# Substitutions in a minibinder against an ArsR family transcriptional regulator

Target, an ArsR family transcriptional regulator from Desulfovibrionaceae: MPPASKFDAMKLRTMITEGKTAQQIIDAFEIDKVTLKAHLLKLMQMDEKFYKIEGMGDRAVSGNAKFGTTGLRLSPTLMSNYGFSQGDEFKVSCLEEGKIVLEKKSS

Starting binder: SLSPRDRRNLRMARRFGRRIVRALARHSRRSARRMGRIVEKIIRELSPKKAFELIEEAYRVFKNYQ

The predicted pose of the binder on its target:
Amino acid sequence: MPPASKFDAMKLRTMITEGKTAQQIIDAFEIDKVTLKAHLLKLMQMDEKFYKIEGMGDRAVSGNAKFGTTGLRLSPTLMSNYGFSQGDEFKVSCLEEGKIVLEKKSS
Amino acid sequence: SLSPRDRRNLRMARRFGRRIVRALARHSRRSARRMGRIVEKIIRELSPKKAFELIEEAYRVFKNYQ
Repeated sequence: MPPASKFDAMKLRTMITEGKTAQQIIDAFEIDKVTLKAHLLKLMQMDEKFYKIEGMGDRAVSGNAKFGTTGLRLSPTLMSNYGFSQGDEFKVSCLEEGKIVLEKKSS
Repeated sequence: SLSPRDRRNLRMARRFGRRIVRALARHSRRSARRMGRIVEKIIRELSPKKAFELIEEAYRVFKNYQ
């Protein structure tokens, strides 16, 4: 029951436009991240647009991979973030220098 | 006519858009439908690359909503 749980679209929009981080907004509203996420969803639906808040989502998974003696490995976390599952099969191609493309085969 | 890169970005944008909508549907079918309209607006109005970037970032915010 945080006392600042009431949705304030104008104040939230202003803070987002000013580039405030999720933590700064949380501190200013005296709310938690779950509440901020709900307010962000309401604001996006009202305005029919995306808003970006730094520090709001999970950190992007690092896409770094090293070609080692066992080949090039992509972590399960990276793969699951893009909606792939264990057992998925891929077509591998290299059509441009320095780029490898993995395309999921249809099941 | 779209380039191969643009076609891939559109597929990814739609894929992540469906994942956001599914995550919200566990909470509210109305919220999921409204988010679906926003996703389609973004795909329609922005380049395929920008749409994918924004929608993928939004997925990281909403993937575990409630």

Every structure here is predicted, and every verdict on binding comes from scoring a modelled interface, not from measurement.

## S31→V

The first mutant changes S31, in the binder's second helix, where it makes a backbone hydrogen bond to target Q45. With valine here, predicted affinity rises sharply, and this mutant becomes the current lead.

V31 packs against L41 and Q45 on a target helix, probably supplying a nonpolar surface that serine lacks. Other binder residues adjust too: I20 reaches target F50, M35 reaches target L41, and R34 trades its packing against target Q45 for a hydrogen bond.

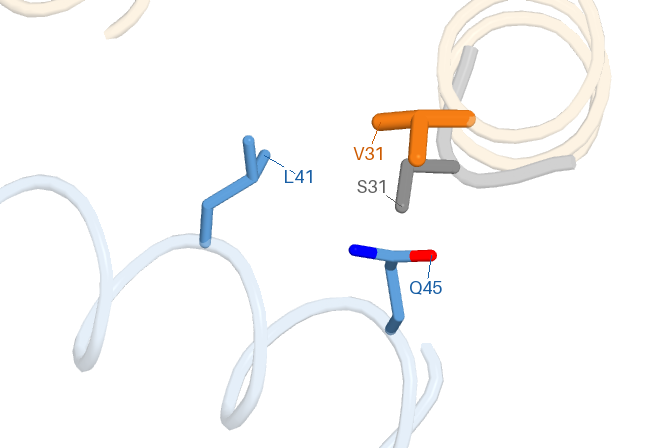
Binder S31→V, with the old side chain in gray, the new one in orange, and target L41 and Q45 in blue. Each close-up shows one of several predicted models, with close polar atoms joined by dashes; some don't hold up in repeat predictions, and the text doesn't count them.

## L24→R and L54→E

Two binder leucines become charged: L24, which rests on target L41 from the first helix, and L54, which grazes target F50 from the third. The result is a large predicted loss, and neither substitution is kept.

The mutant cannot be placed reliably on the target. A charge beside either hydrophobic target residue could be costly, but the two effects cannot be separated.

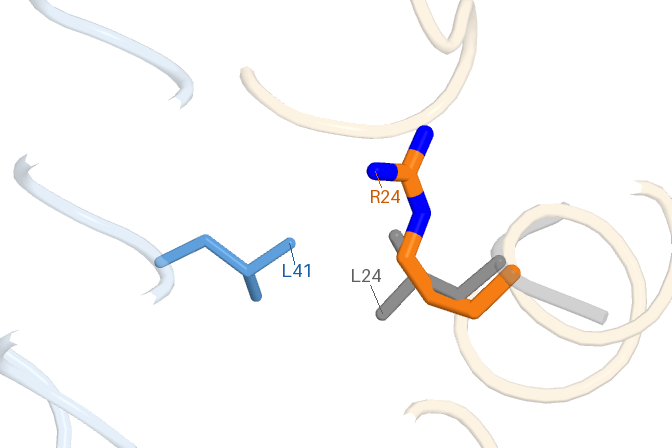
Binder L24→R beside target L41, with the mutant laid onto the earlier pose.

## V31→K and L54→F

Binder V31, in contact with target L41 and Q45, becomes lysine, while binder L54, at the fringe of target F50, becomes phenylalanine. This pair is far inferior by the score, so the current lead stands.

No dependable binding mode emerges. Lysine would put a charge where valine offers nonpolar packing, and phenylalanine may be too bulky for its site; either could be responsible.

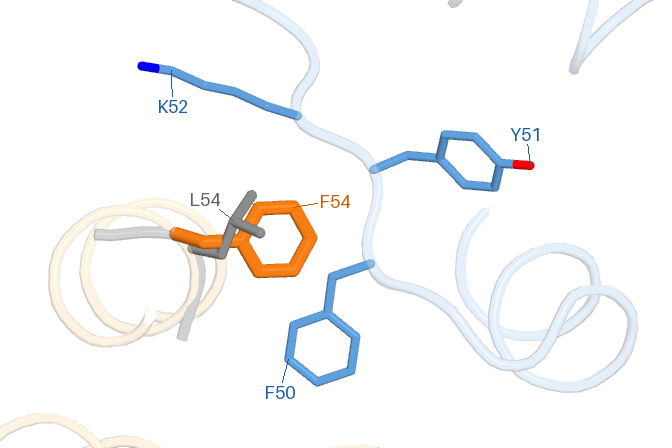
Binder L54→F, superimposed on the earlier pose near target F50, Y51 and K52.

## I42→L

In the binder's second helix, I42 lies against target F50. Exchanging it for its isomer leucine leaves predicted affinity essentially unchanged, and the current lead keeps isoleucine.

L42 meets the same target ring, which suggests that this contact does not depend on where the side chain branches.

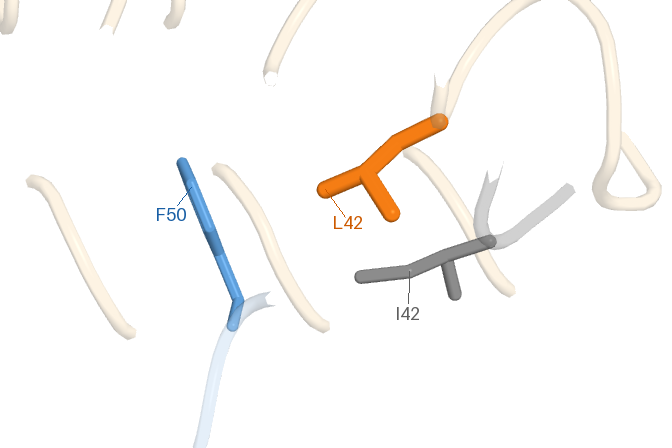
Binder I42→L next to target F50.

## Y65→P

Y65 sits in the loop at the binder's C-terminal end and covers target K37, A38 and L41. Proline here is predicted to weaken binding greatly and is not carried forward.

The model no longer settles on a clear pose. Proline removes a broad aromatic surface and restricts the backbone, so lost packing and an altered tail conformation are both plausible causes.

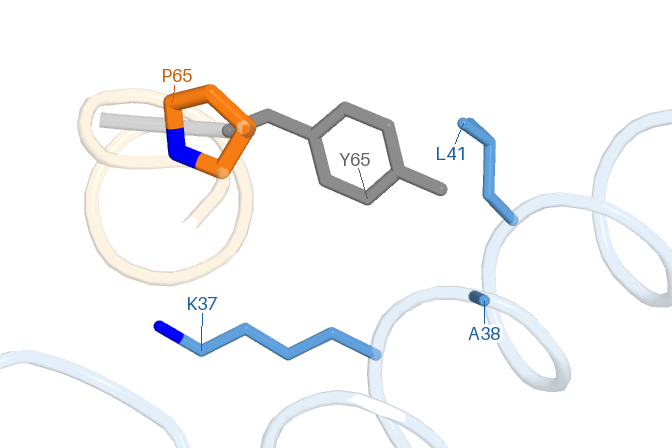
Binder Y65→P, overlaid on the earlier pose with target K37, A38 and L41.

## E57→Y

E57, in the binder's third helix, makes only glancing contact with target K52, I53 and G57. When it becomes tyrosine, predicted affinity falls steeply, and the glutamate stays.

Locally the tyrosine looks comfortable, packing against target F50 and K52 and hydrogen bonding to the backbone of target I53. Some contacts also form elsewhere, but binder I20 loses target F50, and binder M35 loses both target L41 and F50. Making room for the large ring may come at the expense of the central hydrophobic packing.

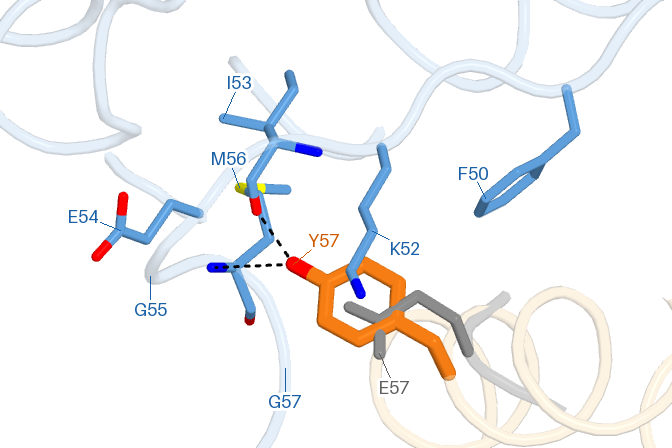
Binder E57→Y with target F50 and the stretch from K52 to G57.

## K63→N

Just past the third helix, binder K63 forms a salt bridge with target D58. Asparagine in its place brings a large predicted loss, leaving the current lead as it is.

There is no trustworthy pose to inspect. A short, neutral amide cannot make that salt bridge, so the missing charge or reach may matter, although the contacts alone hardly explain so large an effect.

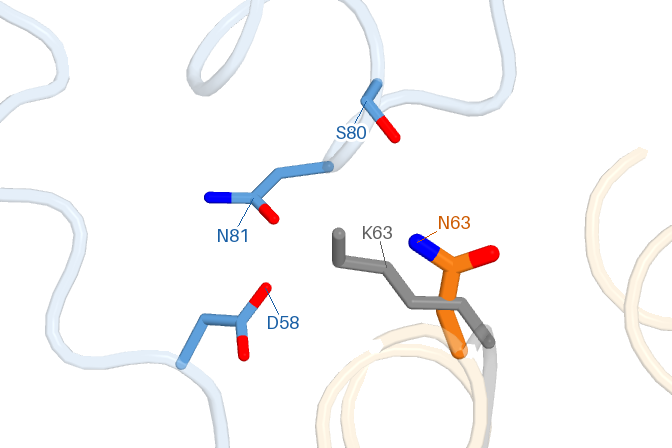
Binder K63→N, placed on the earlier pose near target D58, S80 and N81.

## I38→Y

From the binder's second helix, I38 nestles against the target loop formed by E48, K49 and F50. The tyrosine mutant is far inferior by the score and is set aside.

Its position on the target is uncertain. A likely reading is that a long, rigid ring fits poorly into the space that a compact aliphatic side chain fills.

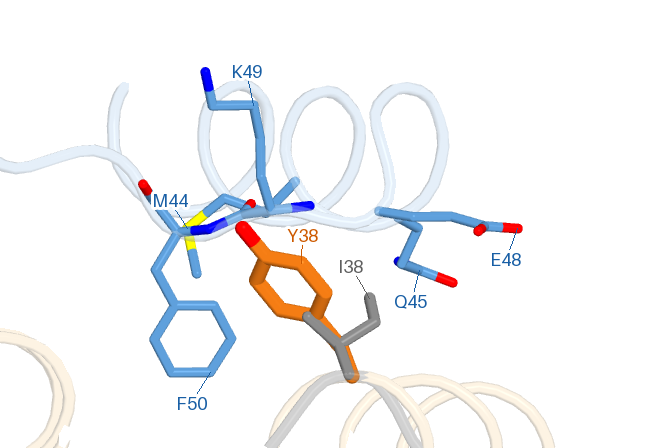
Binder I38→Y, laid onto the earlier pose among target M44, Q45, E48, K49 and F50.

## K41→G and V61→F

Binder K41, in the second helix, hydrogen bonds to the backbone of target E48. Binder V61, in the third, touches target K37 and M56 and makes a backbone hydrogen bond to the former. Changing them to glycine and phenylalanine, respectively, is predicted to weaken binding severely, and both substitutions are dropped.

No convincing complex is modelled. Glycine could destabilize the helix and phenylalanine could crowd the valine's site, but neither is tested alone.

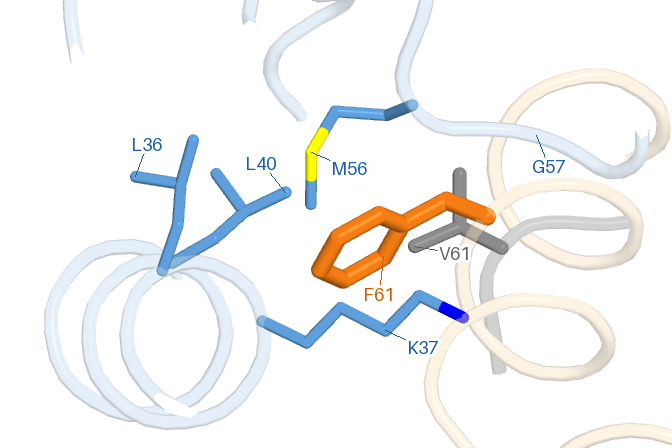
Binder V61→F, superimposed on the earlier pose with target L36, K37, L40, M56 and G57.

## I38→Y and V39→I

Tyrosine again replaces binder I38, which contacts target E48, K49 and F50. This time the adjacent binder V39, also touching target F50, becomes isoleucine. Predicted affinity drops far below that of the current lead, which is retained.

The pose is again unresolved. Since I38→Y alone gives a large loss, we learn only that V39→I does not rescue it.

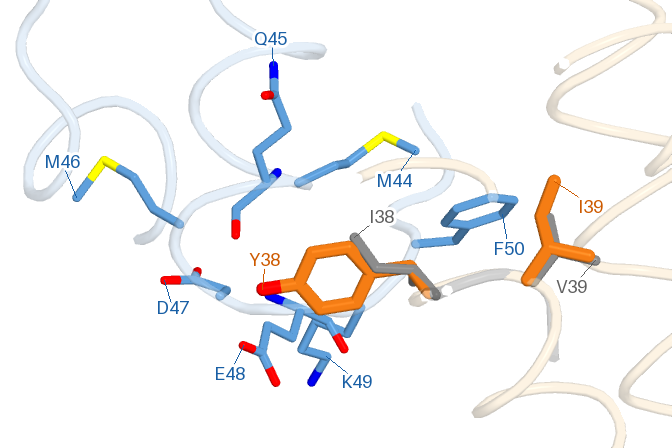
Binder I38→Y and V39→I, overlaid on the earlier pose along target M44 to F50.

## I20→L

I20 reaches from the binder's first helix to target F50. Leucine at this position gives a clear predicted gain, and the mutant, now carrying V31 and L20, becomes the current lead.

L20 still packs against target F50, while binder K41 loses its hydrogen bond to the backbone of target E48. These contacts do not account for the gain; perhaps leucine's shape suits the ring better, or its greater helix propensity helps.

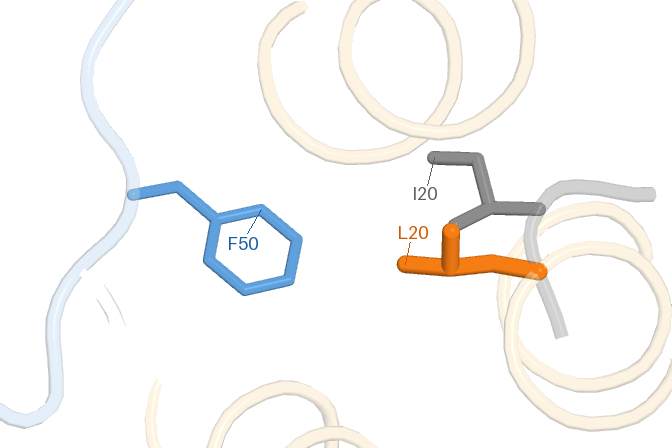
Binder I20→L beside target F50.

## K63→R

In the current lead, the binder's loop residue K63 has no consistent partner on the target. The arginine mutant is about level by the score and is not adopted.

R63 forms a hydrogen bond to target N81 with no evident benefit. Taken with K63→N, this may mean that a long, positive side chain suits the position, though the two were made from different leads.

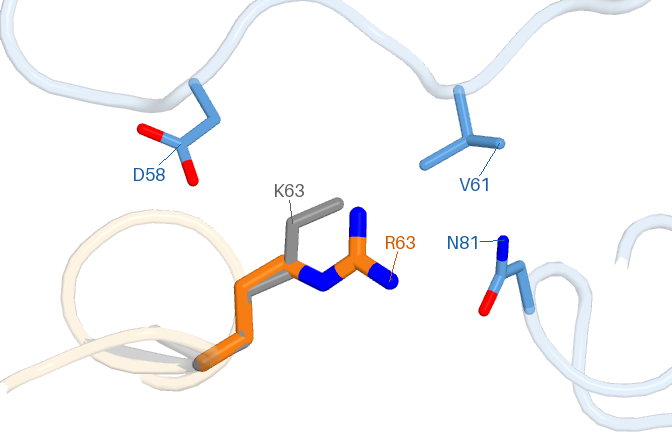
Binder K63→R near target D58, V61 and N81, with the old binder laid onto the new pose.

## I38→W

Tryptophan now replaces binder I38 against target E48, K49 and F50. Predicted affinity falls a long way, and isoleucine remains.

W38 touches the same loop residues, but the binder shifts. Its L20 and V39 come away from target F50, and its R34 keeps packing, rather than a hydrogen bond, as its link to target Q45. A new salt bridge from binder E57 to target K52 evidently does not compensate. The bulky indole seems to pry the interface out of register.

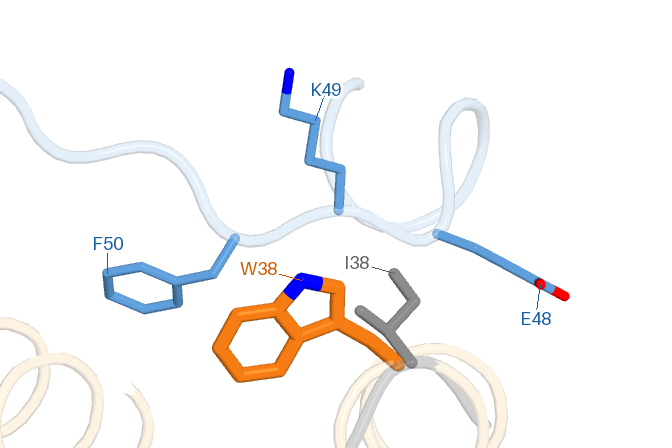
Binder I38→W with target E48, K49 and F50, the old binder superimposed on the new pose.

## R60→N

R60, in the binder's third helix, only brushes target G57. Substituting asparagine makes no appreciable difference to predicted affinity, so the current lead is unchanged.

N60 is just as marginal a contact. In the binder's first helix, M12 now meets target Y82, and F16 and R19 meet target N81, apparently to little net effect.

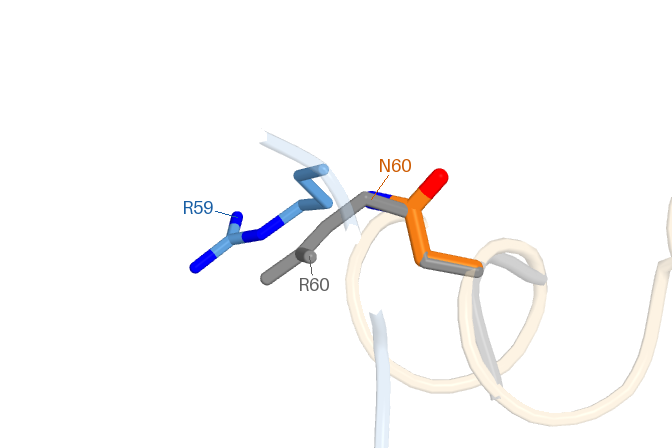
Binder R60→N near target R59, with the old binder overlaid on the new pose.

## L54→F

Binder L54, which in the current lead packs against target F50, now becomes phenylalanine with no accompanying substitution. The predicted loss is large, and leucine is kept.

This mutant has no well-defined pose, possibly because a second ring cannot fit beside target F50. With L54→F so damaging by itself, the earlier double mutant tells us little about V31→K.

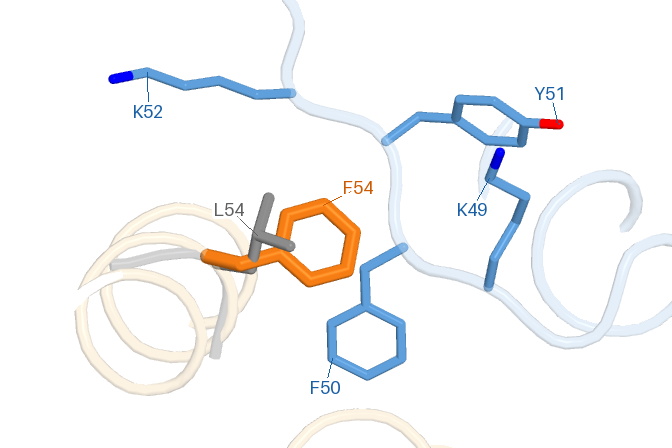
Binder L54→F, placed on the earlier pose beside target K49, F50, Y51 and K52.

## I38→R

Arginine is next to replace binder I38 at the target's E48, K49 and F50 loop. It is predicted to weaken binding substantially and is discarded.

R38 forms a salt bridge with target E48, hydrogen bonds to its backbone, and packs against both it and target F50. However, it no longer touches target K49, and binder I55 loses target F50. The added polar bonds appear to be a poor exchange for snug nonpolar packing.

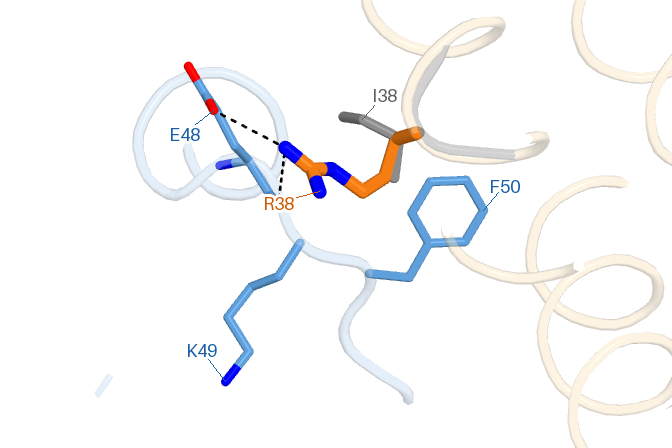
Binder I38→R with target E48, K49 and F50, the old binder laid onto the new pose.

## I42→S and E57→H

Binder I42, on target F50, becomes serine, and binder E57, now lying against target K52, becomes histidine. The double mutant is plainly superior by the score and takes over as the current lead.

S42 retains contact with target F50. H57 packs against target K52 and I53 and hydrogen bonds to the latter's backbone; binder L54 also gains target K52, while binder Y65 loses target K37. Tyrosine at position 57 makes that backbone bond too, so the bond alone is not sufficient. The smaller histidine may form it without disturbing the hydrophobic packing, but the gain can only be assigned to the pair.

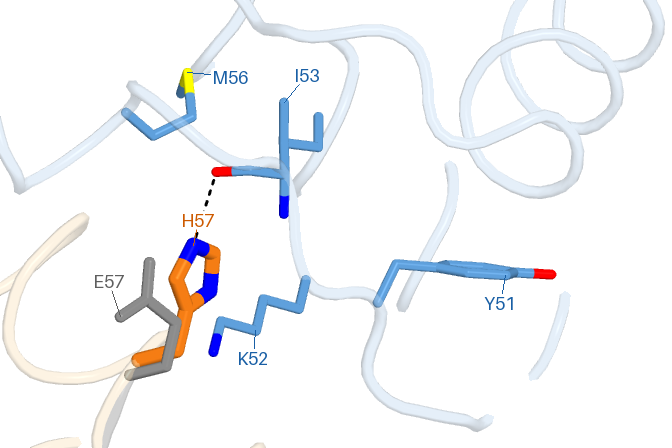
Binder E57→H with target Y51, K52, I53 and M56.

## I38→K and L54→F

Lysine replaces binder I38, against target E48, K49 and F50, and phenylalanine replaces binder L54, which now touches target F50 and K52. Predicted affinity falls heavily, and neither is carried forward.

The binder's placement becomes unreliable. L54→F could explain this alone, so a penalty for lysine, though consistent with the arginine result, is not established.

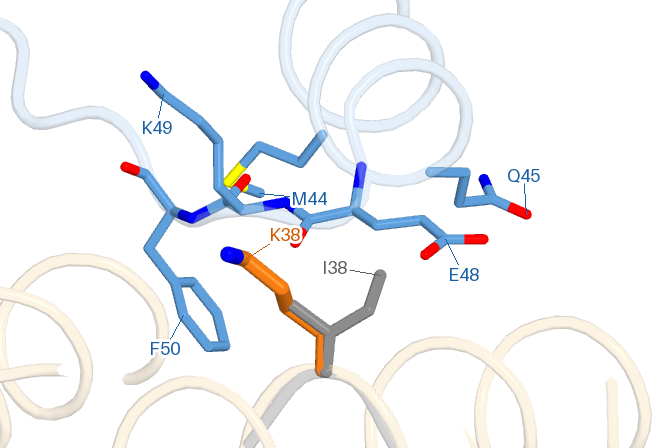
Binder I38→K, superimposed on the earlier pose among target M44, Q45, E48, K49 and F50.

## F62→Y

At the end of the binder's third helix, F62 sits against K37, L40, L41 and M44 of the target helix. Tyrosine yields neither a predicted gain nor a loss to speak of, and phenylalanine stays.

Y62 hydrogen bonds to the backbone of target K37 and L41 and keeps the packing, except with target L40. The new bonds may simply offset the cost of burying a hydroxyl.

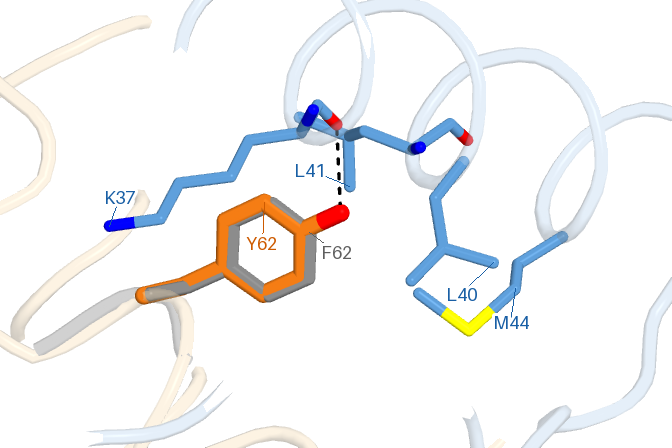
Binder F62→Y with target K37, L40, L41 and M44, the old binder overlaid on the new pose.

## The resulting design

The best design in the series carries I20→L, S31→V, I42→S and E57→H. It is far superior to the starting binder by the score, and its interface is predicted with confidence.

Final binder: SLSPRDRRNLRMARRFGRRLVRALARHSRRVARRMGRIVEKSIRELSPKKAFELIEHAYRVFKNYQ

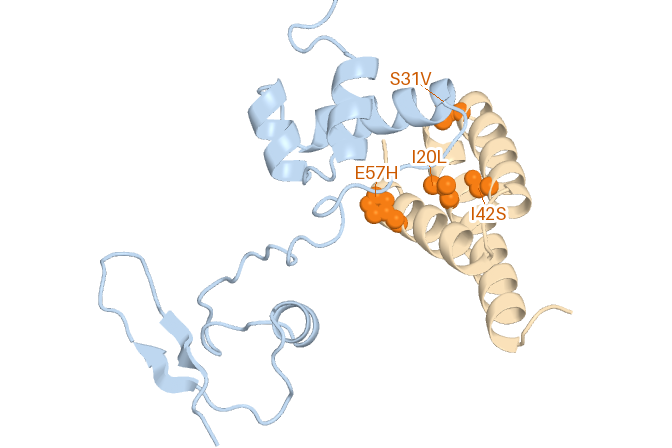
The whole final complex, with the target in pale blue, the binder in pale orange, and side chains that differ from the start as orange spheres.

## What this target wants from a binder

The predictions favor closely fitted hydrophobic packing on two neighboring parts of the target. One is the loop around F50, met by binder L20, M35, I38, V39, L54, I55 and A58. Aliphatic side chains suit it: leucine is preferred to isoleucine at position 20 and to phenylalanine at 54, and isoleucine at 38 far outranks tyrosine, tryptophan and arginine. Binder position 42 is more permissive, accepting leucine, or serine when paired with H57.

The other is the target helix bearing K37, L41, M44 and Q45, met by binder L24, V31, M35, V61, F62 and Y65. Here the predictions strongly favor valine over serine at 31, accept phenylalanine or tyrosine at 62, and prefer tyrosine to proline at 65.

At the binder's rim, they favor histidine at 57 together with S42, allow lysine or arginine at 63, and show no preference between arginine and asparagine at 60. The things to avoid are large rings at 38, 54 and 57, asparagine at 63, proline at 65, and any new hydrogen bond or salt bridge that comes at the cost of packing around target F50.